# A nanobody at the aromatic and acidic face of a DUF4240 protein

A phenylalanine in a surface loop is the landmark of this site on a DUF4240 domain-containing protein from Actinomycetes. Nearby helices contribute tyrosines and histidines, with acidic residues on the flanks. The binder was a 125-residue nanobody, numbered sequentially along its chain. Every structure and outcome described here was computed, and none was measured.

Target sequence: MVEAALPKFLGNLRSAGEGLSAQELTDLDRVVERKLYDIDRADVQAVTDGSDDGFLYARGFIVAMGRDFYTAVAEDPETAVPDAECERMCYFFAHLHHERHGAFPDTGSGISRESCSNPAGWPR

Starting nanobody: QVQLVESGGGLVQAGGSLRLACIASGRSLSGLFIAWFRQAPGKEREFVAAIFMRVGIPYYGESVKGRFTISRDNAKNTVYLQMNRLKPEDTAVYFCAAVHGLPRYVSDPREYAFWGQGTQVTVSS

Predicted structure:
């Protein structure tokens, strides 16, 4: 999927998320949170975006592209698309949860979506 | 470590306007969720407005909705609260507060880790 298709994809995702319970939205947000964390790695940043904000948004794009692309980038960072970003994916289900239930989800993870927050991904 | 400094408070006639600023310094500032709370003498701290610096979606307390506007300037790490059609009931000390990430409940002051010293807003009738 190219970056230009993201607004339509996110609109479809929002529609598919209608009627989901608070717990289902929390579970989805936990999945996104974990996926962002697991590719918070120096080698992925090197082929995407060097800034902290840009790298978060690049990881958002990789998550939005789906399981096959995500897995390919996780195994070989050179698969990533330079300069591709999806800011809205990074907190998508968190905001939907707040819209519908008046609170942000408690994912219980204890991890951060911020760049450079995963110690395993940033060598000495 | 995040430090917050408020400015822009003062004395204004009912019906007037003021613009408050909250300047953040420290680390991870783009990831902050920043809120304004106010406290009048003898009352509990009341949620006024909030904004998530990364996304820019604003949140408003019911008593200020339609009269106050919160905005951000990420380049200056500053949040503004534009207060229009001020009433004597808006008289309070206004505090800027922040937390990294998402507060579970935006309006709950216990969710916020960093606090400014406050700025006095006084609205005369």
């Amino acid at each position: 999927m190219v970056e230009a298709a993201l607004p339509k994809f996110l609109g479809n995702l929002r529609s598919a998320g209608e009627g989901l319970s608070a717990q289902e939205l929390t579970d989805l947000d936990r999945v996104v949170e974990r996926k962002l964390y697991d590719i918070d790695r120096a080698d992925v940043q090197a082929v995407t975006d060097g800034s902290d904000d840009g790298f978060l948004y690049a990881r958002g794009f990789i998550v939005a592209m789906g399981r096959d692309f995500y897995t390919a980038v996780a195994e070989d960072p050179e698969t990533a698309v330079p300069d591709a970003e999806c800011e809205r994916m990074c907190y998508f289900f968190a905001h939907l949860h707040h819209e519908r239930h008046g609170a942000f989800p408690d994912t219980g993870s204890g991890i951060s979506r911020e760049s450079c927050s995963n110690p395993a991904g940033w060598p000495r | 470590q995040v430090q917050l400094v408020e400015s822009g408070g003062g004395l204004v006639q009912a019906g007037g306007s003021l613009r408050l600023a909250c300047i953040a310094s420290g680390r991870s500032l783009s990831g902050l969720f920043i809120a304004w709370f106010r406290q009048a003498p003898g009352k509990e701290r009341e949620f006024v407005a909030a904004i998530f610096m990364r996304v820019g979606i604003p949140y408003y307390g019911e008593s200020v909705k339609g009269r106050f506007t919160i905005s951000r300037d990420n380049a200056k790490n500053t949040v503004y609260l534009q207060m229009n059609r001020l009433k004597p009931e808006d008289t309070a000390v206004y505090f800027c507060a922040a937390v990294h990430g998402l507060p579970r409940y935006v309006s709950d002051p216990r969710e916020y880790a960093f606090w400014g010293q406050g700025t006095q807003v006084t609205v005369s009738s």

Each variant was built on, and compared with, the working design, meaning the best one up to that point.

## 1. Arg54Leu

In the binder's CDR2, Arg54 formed salt bridges with target Asp53 and Glu114 and lay against Leu56, Tyr57 and Tyr91. The Arg54Leu form was predicted to grip the target far less tightly and was discarded. No reliable pose emerged. Leucine offers a hydrophobic surface, but it probably left both carboxylates without a partner.

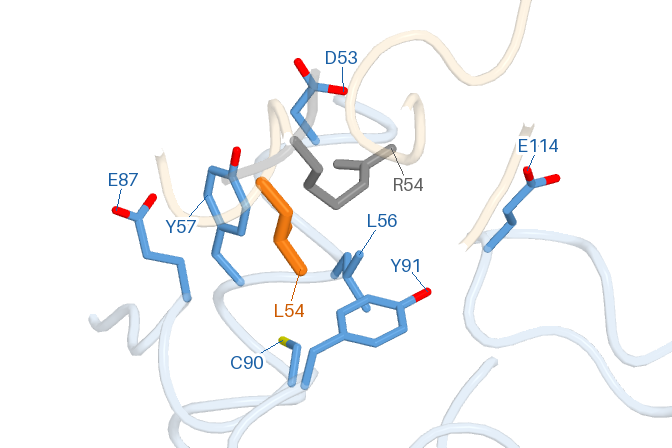
Arg54Leu near target Asp53, Tyr57, Tyr91 and Glu114, with the old side chain gray, the new one orange and target residues blue. Throughout, dashed lines are the polar contacts of just the one model drawn; the text goes by what most predictions agree on, which may be fewer bonds.

## 2. Arg110Lys

Binder Arg110, in CDR3, had no persistent contact with the target. Variant Arg110Lys was annotated as affinity-preserving in the prediction and was not adopted. Lysine also stayed clear of the target, consistent with a neutral exchange, although binder Arg54 lost its packing against target Tyr57.

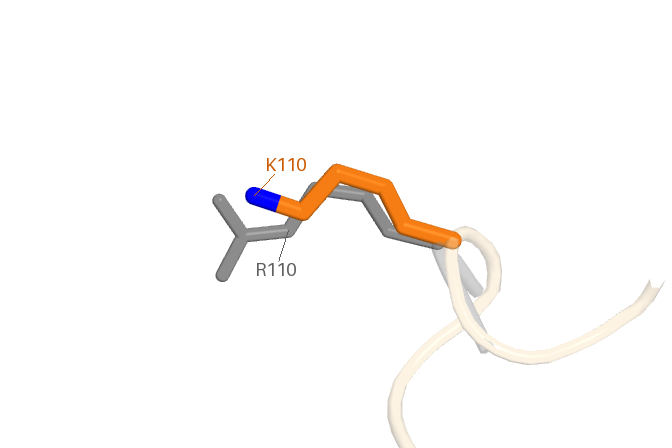
Arg110Lys, with no target residue close enough to be drawn.

## 3. Leu102Tyr

Leu102 of CDR3 rested against two target rings, Tyr91 and Phe104. The Leu102Tyr mutation severely compromised predicted affinity and was dropped. The complex could not be modelled with confidence, perhaps because a long, rigid phenol did not fit the space that leucine had filled.

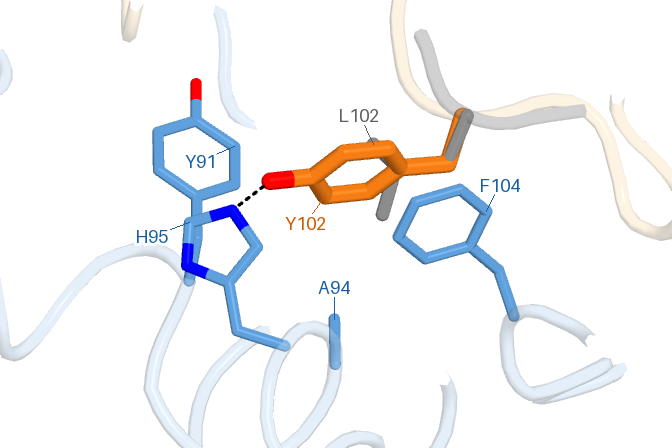
Leu102Tyr beside target Tyr91, Ala94, His95 and Phe104.

## 4. Phe52His/Val106Ile

Phe52 of CDR2 contacted target Tyr91 and His95, while Val106 of CDR3 contacted His98 and Phe104. The Phe52His/Val106Ile form was expected to hold the target much more loosely and was set aside. Its placement was uncertain. Either the more polar ring or isoleucine's extra carbon could have disturbed the packing, and this variant did not separate them.

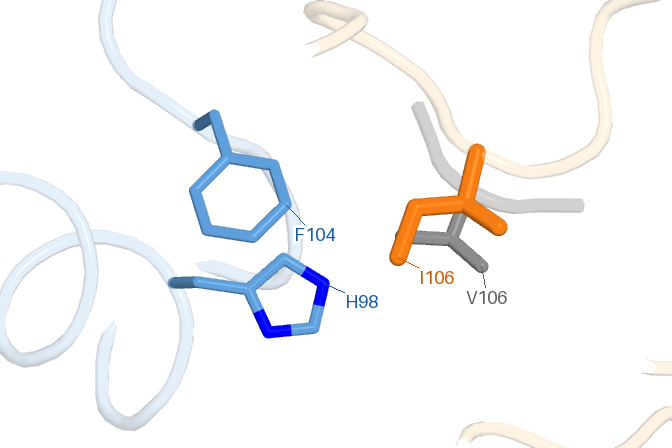
Val106Ile beside target His98 and Phe104.

## 5. Gly31Tyr

Gly31 of CDR1 only grazed target Glu114. The calculation classed Gly31Tyr as strongly affinity-lowering, and glycine stayed. No dependable pose was found. A large ring may have crowded this edge of the site, or the loop may have needed glycine's backbone freedom.

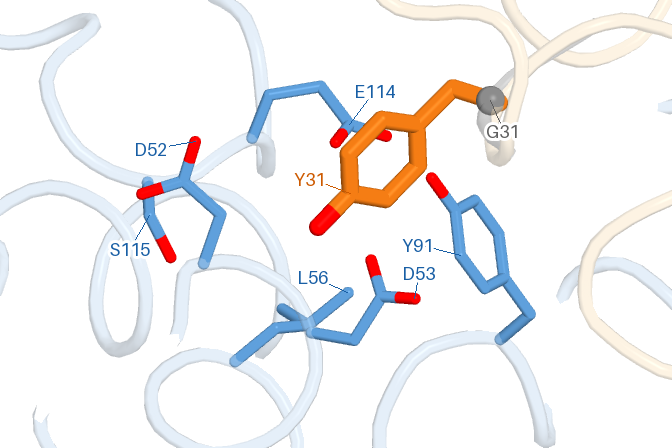
Gly31Tyr, superimposed on the earlier design's pose, near target Asp52, Asp53, Tyr91 and Glu114.

## 6. Arg104Phe

Arg104 of CDR3 made a backbone-to-backbone hydrogen bond with target Phe104, while its side chain lay along Asp106 in a salt bridge. The Arg104Phe mutation compromised computed affinity and was rejected. The nanobody docked differently, placing the new ring against target Val31, Val32, Lys35, Val63, Met89 and Phe93. This largely hydrophobic patch apparently did not compensate for the original arrangement.

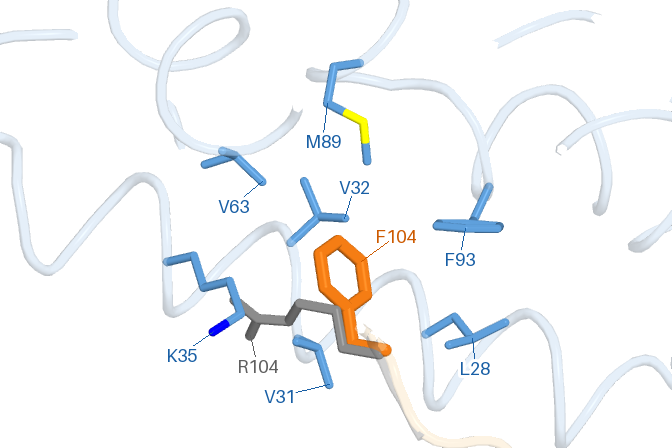
Arg104Phe, with the earlier binder superimposed on the variant's pose, near target Val31, Val32, Val63, Met89 and Phe93.

## 7. Ile57Leu

Ile57 of CDR2 leaned on target His95. The Ile57Leu form was predicted to grip about as tightly, and isoleucine was retained. Leucine only brushed the histidine, suggesting that the exact fit here mattered little.

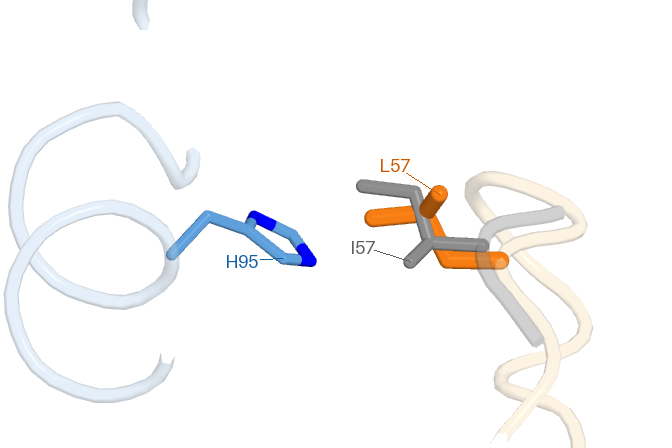
Ile57Leu beside target His95.

## 8. Leu102Ser/Pro103Tyr

In CDR3, Leu102 bridged target Tyr91 and Phe104, and Pro103 lightly touched Phe104. Variant Leu102Ser/Pro103Tyr was annotated as affinity-lowering in the model and went no further. It gave no trustworthy pose. Serine removed hydrophobic bulk and tyrosine removed proline's backbone constraint, so either could have been responsible.

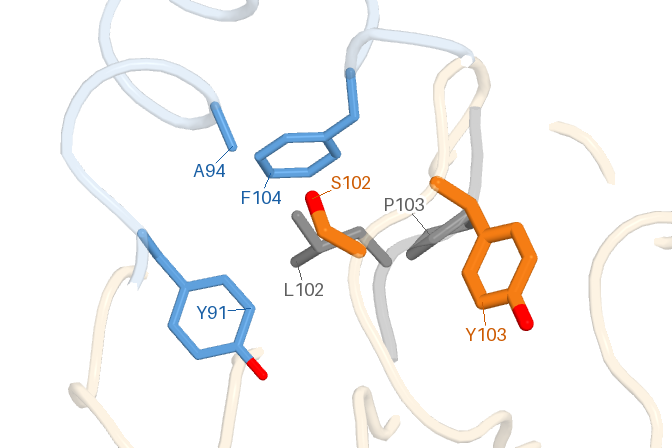
Leu102Ser/Pro103Tyr, superimposed on the earlier design's pose, near target Tyr91, Ala94 and Phe104.

## 9. Arg54Pro/His100Asn

Binder Arg54 paired with target Asp53 and Glu114, whereas His100 of CDR3 had no lasting target contact. Together, the Arg54Pro/His100Asn mutations reduced predicted affinity, and the variant was discarded. The binding geometry was unresolved. Proline was the likelier cause, since it removed the charge, as leucine had, and also restricted the backbone.

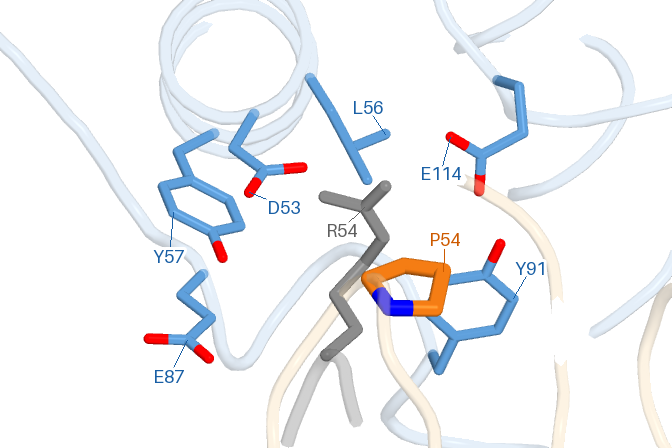
Arg54Pro near target Asp53, Leu56, Tyr57, Tyr91 and Glu114.

## 10. Val55Thr

Val55 of CDR2 sat against target His95. The Val55Thr form was predicted to grip the target more tightly and became the working design. Threonine made only glancing contact with Glu87 and His95, and binder Arg54 lost its packing against target Tyr57 and Tyr91. The contacts therefore did not explain the gain, though a hydroxyl may have suited these polar neighbours better than a methyl group.

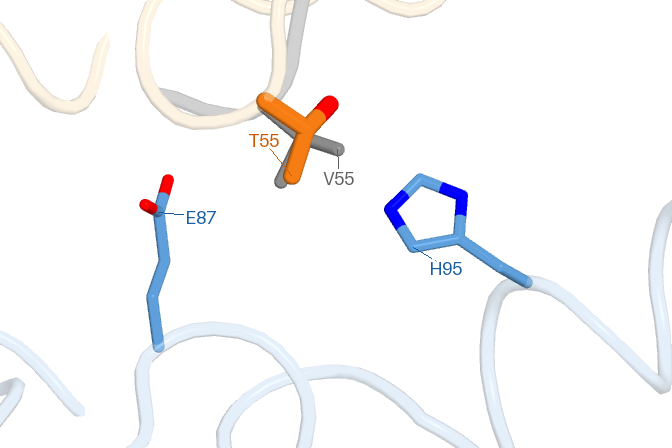
Val55Thr beside target Glu87 and His95.

## 11. Arg54Asn/Thr55Phe

Binder Arg54 now combined its salt bridges with packing against target Leu56 and a hydrogen bond to Tyr57, while Thr55 skimmed Glu87 and His95. The prediction marked Arg54Asn/Thr55Phe as affinity-lowering, so the working design stood.

Asn54 hydrogen-bonded to target Glu114 and made a backbone hydrogen bond with Tyr57, and Phe55 lay against Glu87, Arg88 and His95. Both salt bridges disappeared, as did the hydrogen bond from binder Ser30 to target Asp53. Neutral contacts probably could not replace the charge pairs, although phenylalanine may have shared the blame.

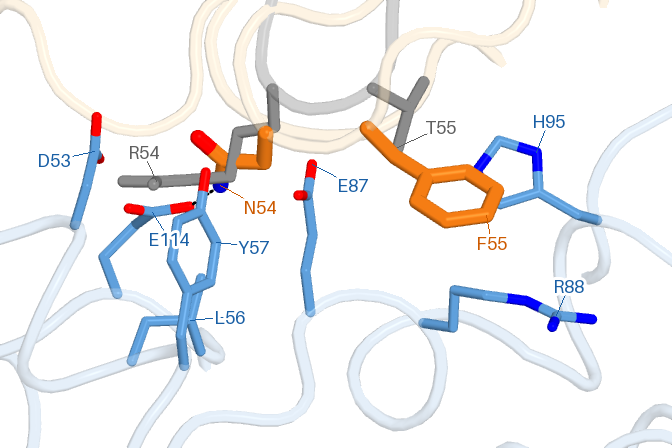
Arg54Asn/Thr55Phe near target Asp53, Tyr57, Glu87, Arg88, His95 and Glu114.

## 12. Arg104Lys

Binder Arg104 still engaged the backbone of target Phe104 and the side chain of Asp106. The Arg104Lys mutation spared predicted affinity but was not carried forward. Lysine kept the backbone hydrogen bond and lost the Asp106 contacts. The salt bridge thus seemed dispensable, at least when a flexible, positive side chain remained and the backbone pairing survived.

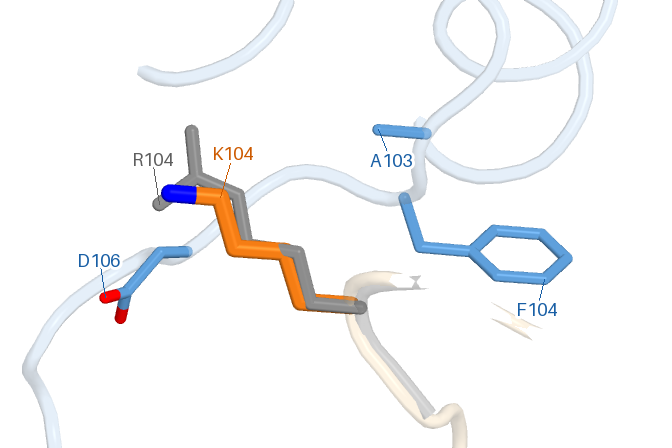
Arg104Lys beside target Ala103, Phe104 and Asp106.

## 13. Ser30Lys/Phe52His

Ser30 of CDR1 hydrogen-bonded to target Asp53, and binder Phe52 rested on Tyr91. The Ser30Lys/Phe52His form was computed to hold the target more firmly and became the working design. Lys30 formed a salt bridge with Asp53, His52 preserved the Tyr91 contact, and binder Arg54 regained its packing against target Tyr57.

The added charge pair was a plausible reason, but neither mutation was tested alone. That histidine was accommodated here cast suspicion on Val106Ile in variant 4, although the backgrounds differed.

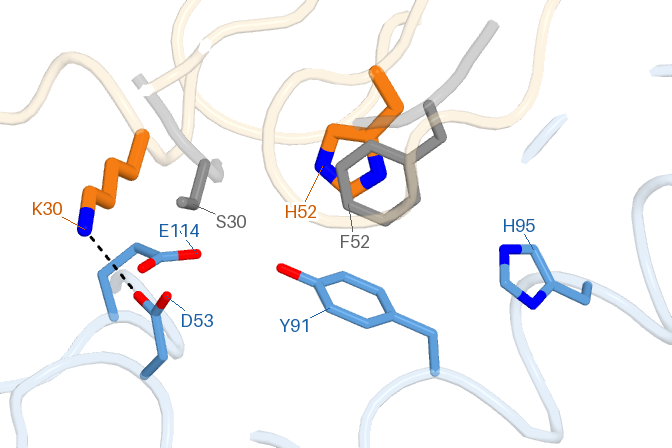
Ser30Lys/Phe52His near target Asp53, Tyr91, His95 and Glu114.

## 14. His100Asn

His100 of CDR3 still made no sustained contact with the target. Variant His100Asn was annotated as affinity-enhancing in the prediction and joined the working design. Asparagine made no steady contact either, but binder Arg54 recovered its packing against target Tyr91. Any benefit was presumably indirect, perhaps through loop shape. The result also supported proline as the liability in variant 9.

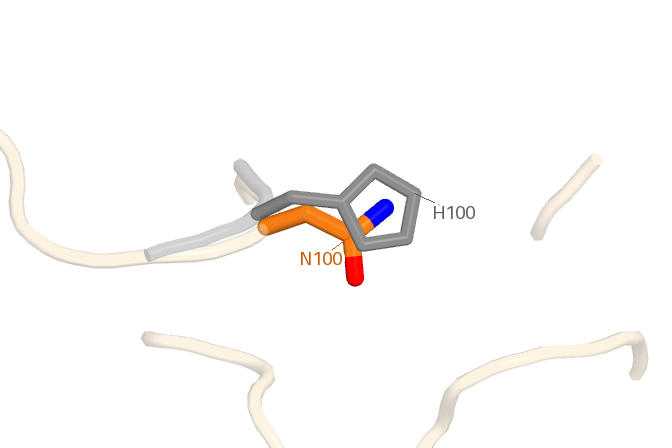
His100Asn, with no target residue near enough to be shown.

## 15. Pro103Val

Pro103 of CDR3 made only marginal contact with target Phe104. The Pro103Val mutation sharply reduced predicted affinity, and proline was kept. No convincing pose remained. So slight a contact could hardly account for the loss, which suggested that proline held the loop in shape for neighbouring Leu102 and Arg104.

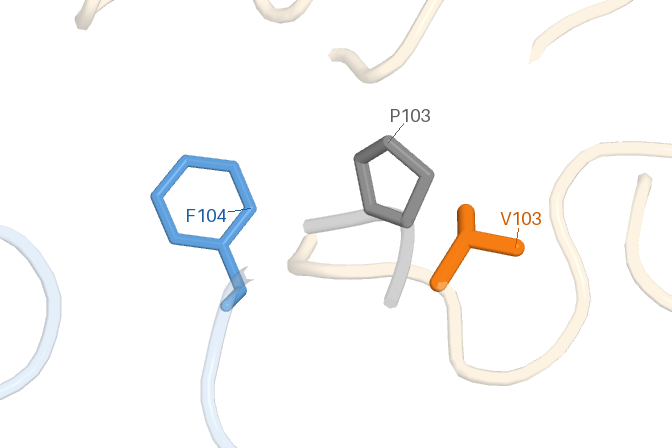
Pro103Val beside target Phe104.

## The resulting design and what the target favors

The best design overall was Ser30Lys/Phe52His/Val55Thr/His100Asn. It had a confidently modelled interface and was predicted to bind far better than the starting nanobody.

Final nanobody: QVQLVESGGGLVQAGGSLRLACIASGRSLKGLFIAWFRQAPGKEREFVAAIHMRTGIPYYGESVKGRFTISRDNAKNTVYLQMNRLKPEDTAVYFCAAVNGLPRYVSDPREYAFWGQGTQVTVSS

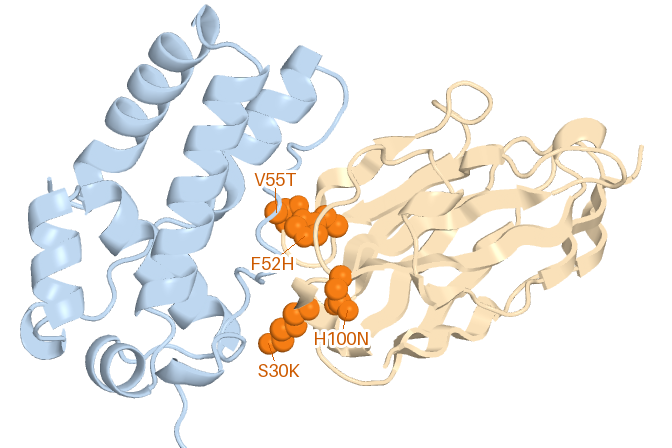
The whole final complex, with the target pale blue, the binder pale orange and the side chains that differ from the start as orange spheres.

At the acidic flank, the predictions favored long, positive side chains. Binder Arg54 reached both Asp53 and Glu114 while lying across target Leu56, Tyr57 and Tyr91, and every variant lacking it fared worse. Lys30, introduced together with His52, gave Asp53 another partner.

Around the target's aromatic residues, the predictions favored closely fitted hydrophobic groups. Binder Leu102 spanned Tyr91 and Phe104, and Phe33, Tyr59 and Val106 also met Phe104, although Phe33 and Tyr59 were never varied. Binder position 104 supplied a backbone hydrogen bond and accepted arginine or lysine, while position 57 accepted isoleucine or leucine. Small polar residues were preferred at binder positions 55 and 100, with proline at 103 and glycine at 31.

The changes to avoid, by these predictions, were removing the charge at binder position 54, replacing Pro103, and placing large aromatic rings at 31, 102 or 104. Enlarging Val106 remained suspect.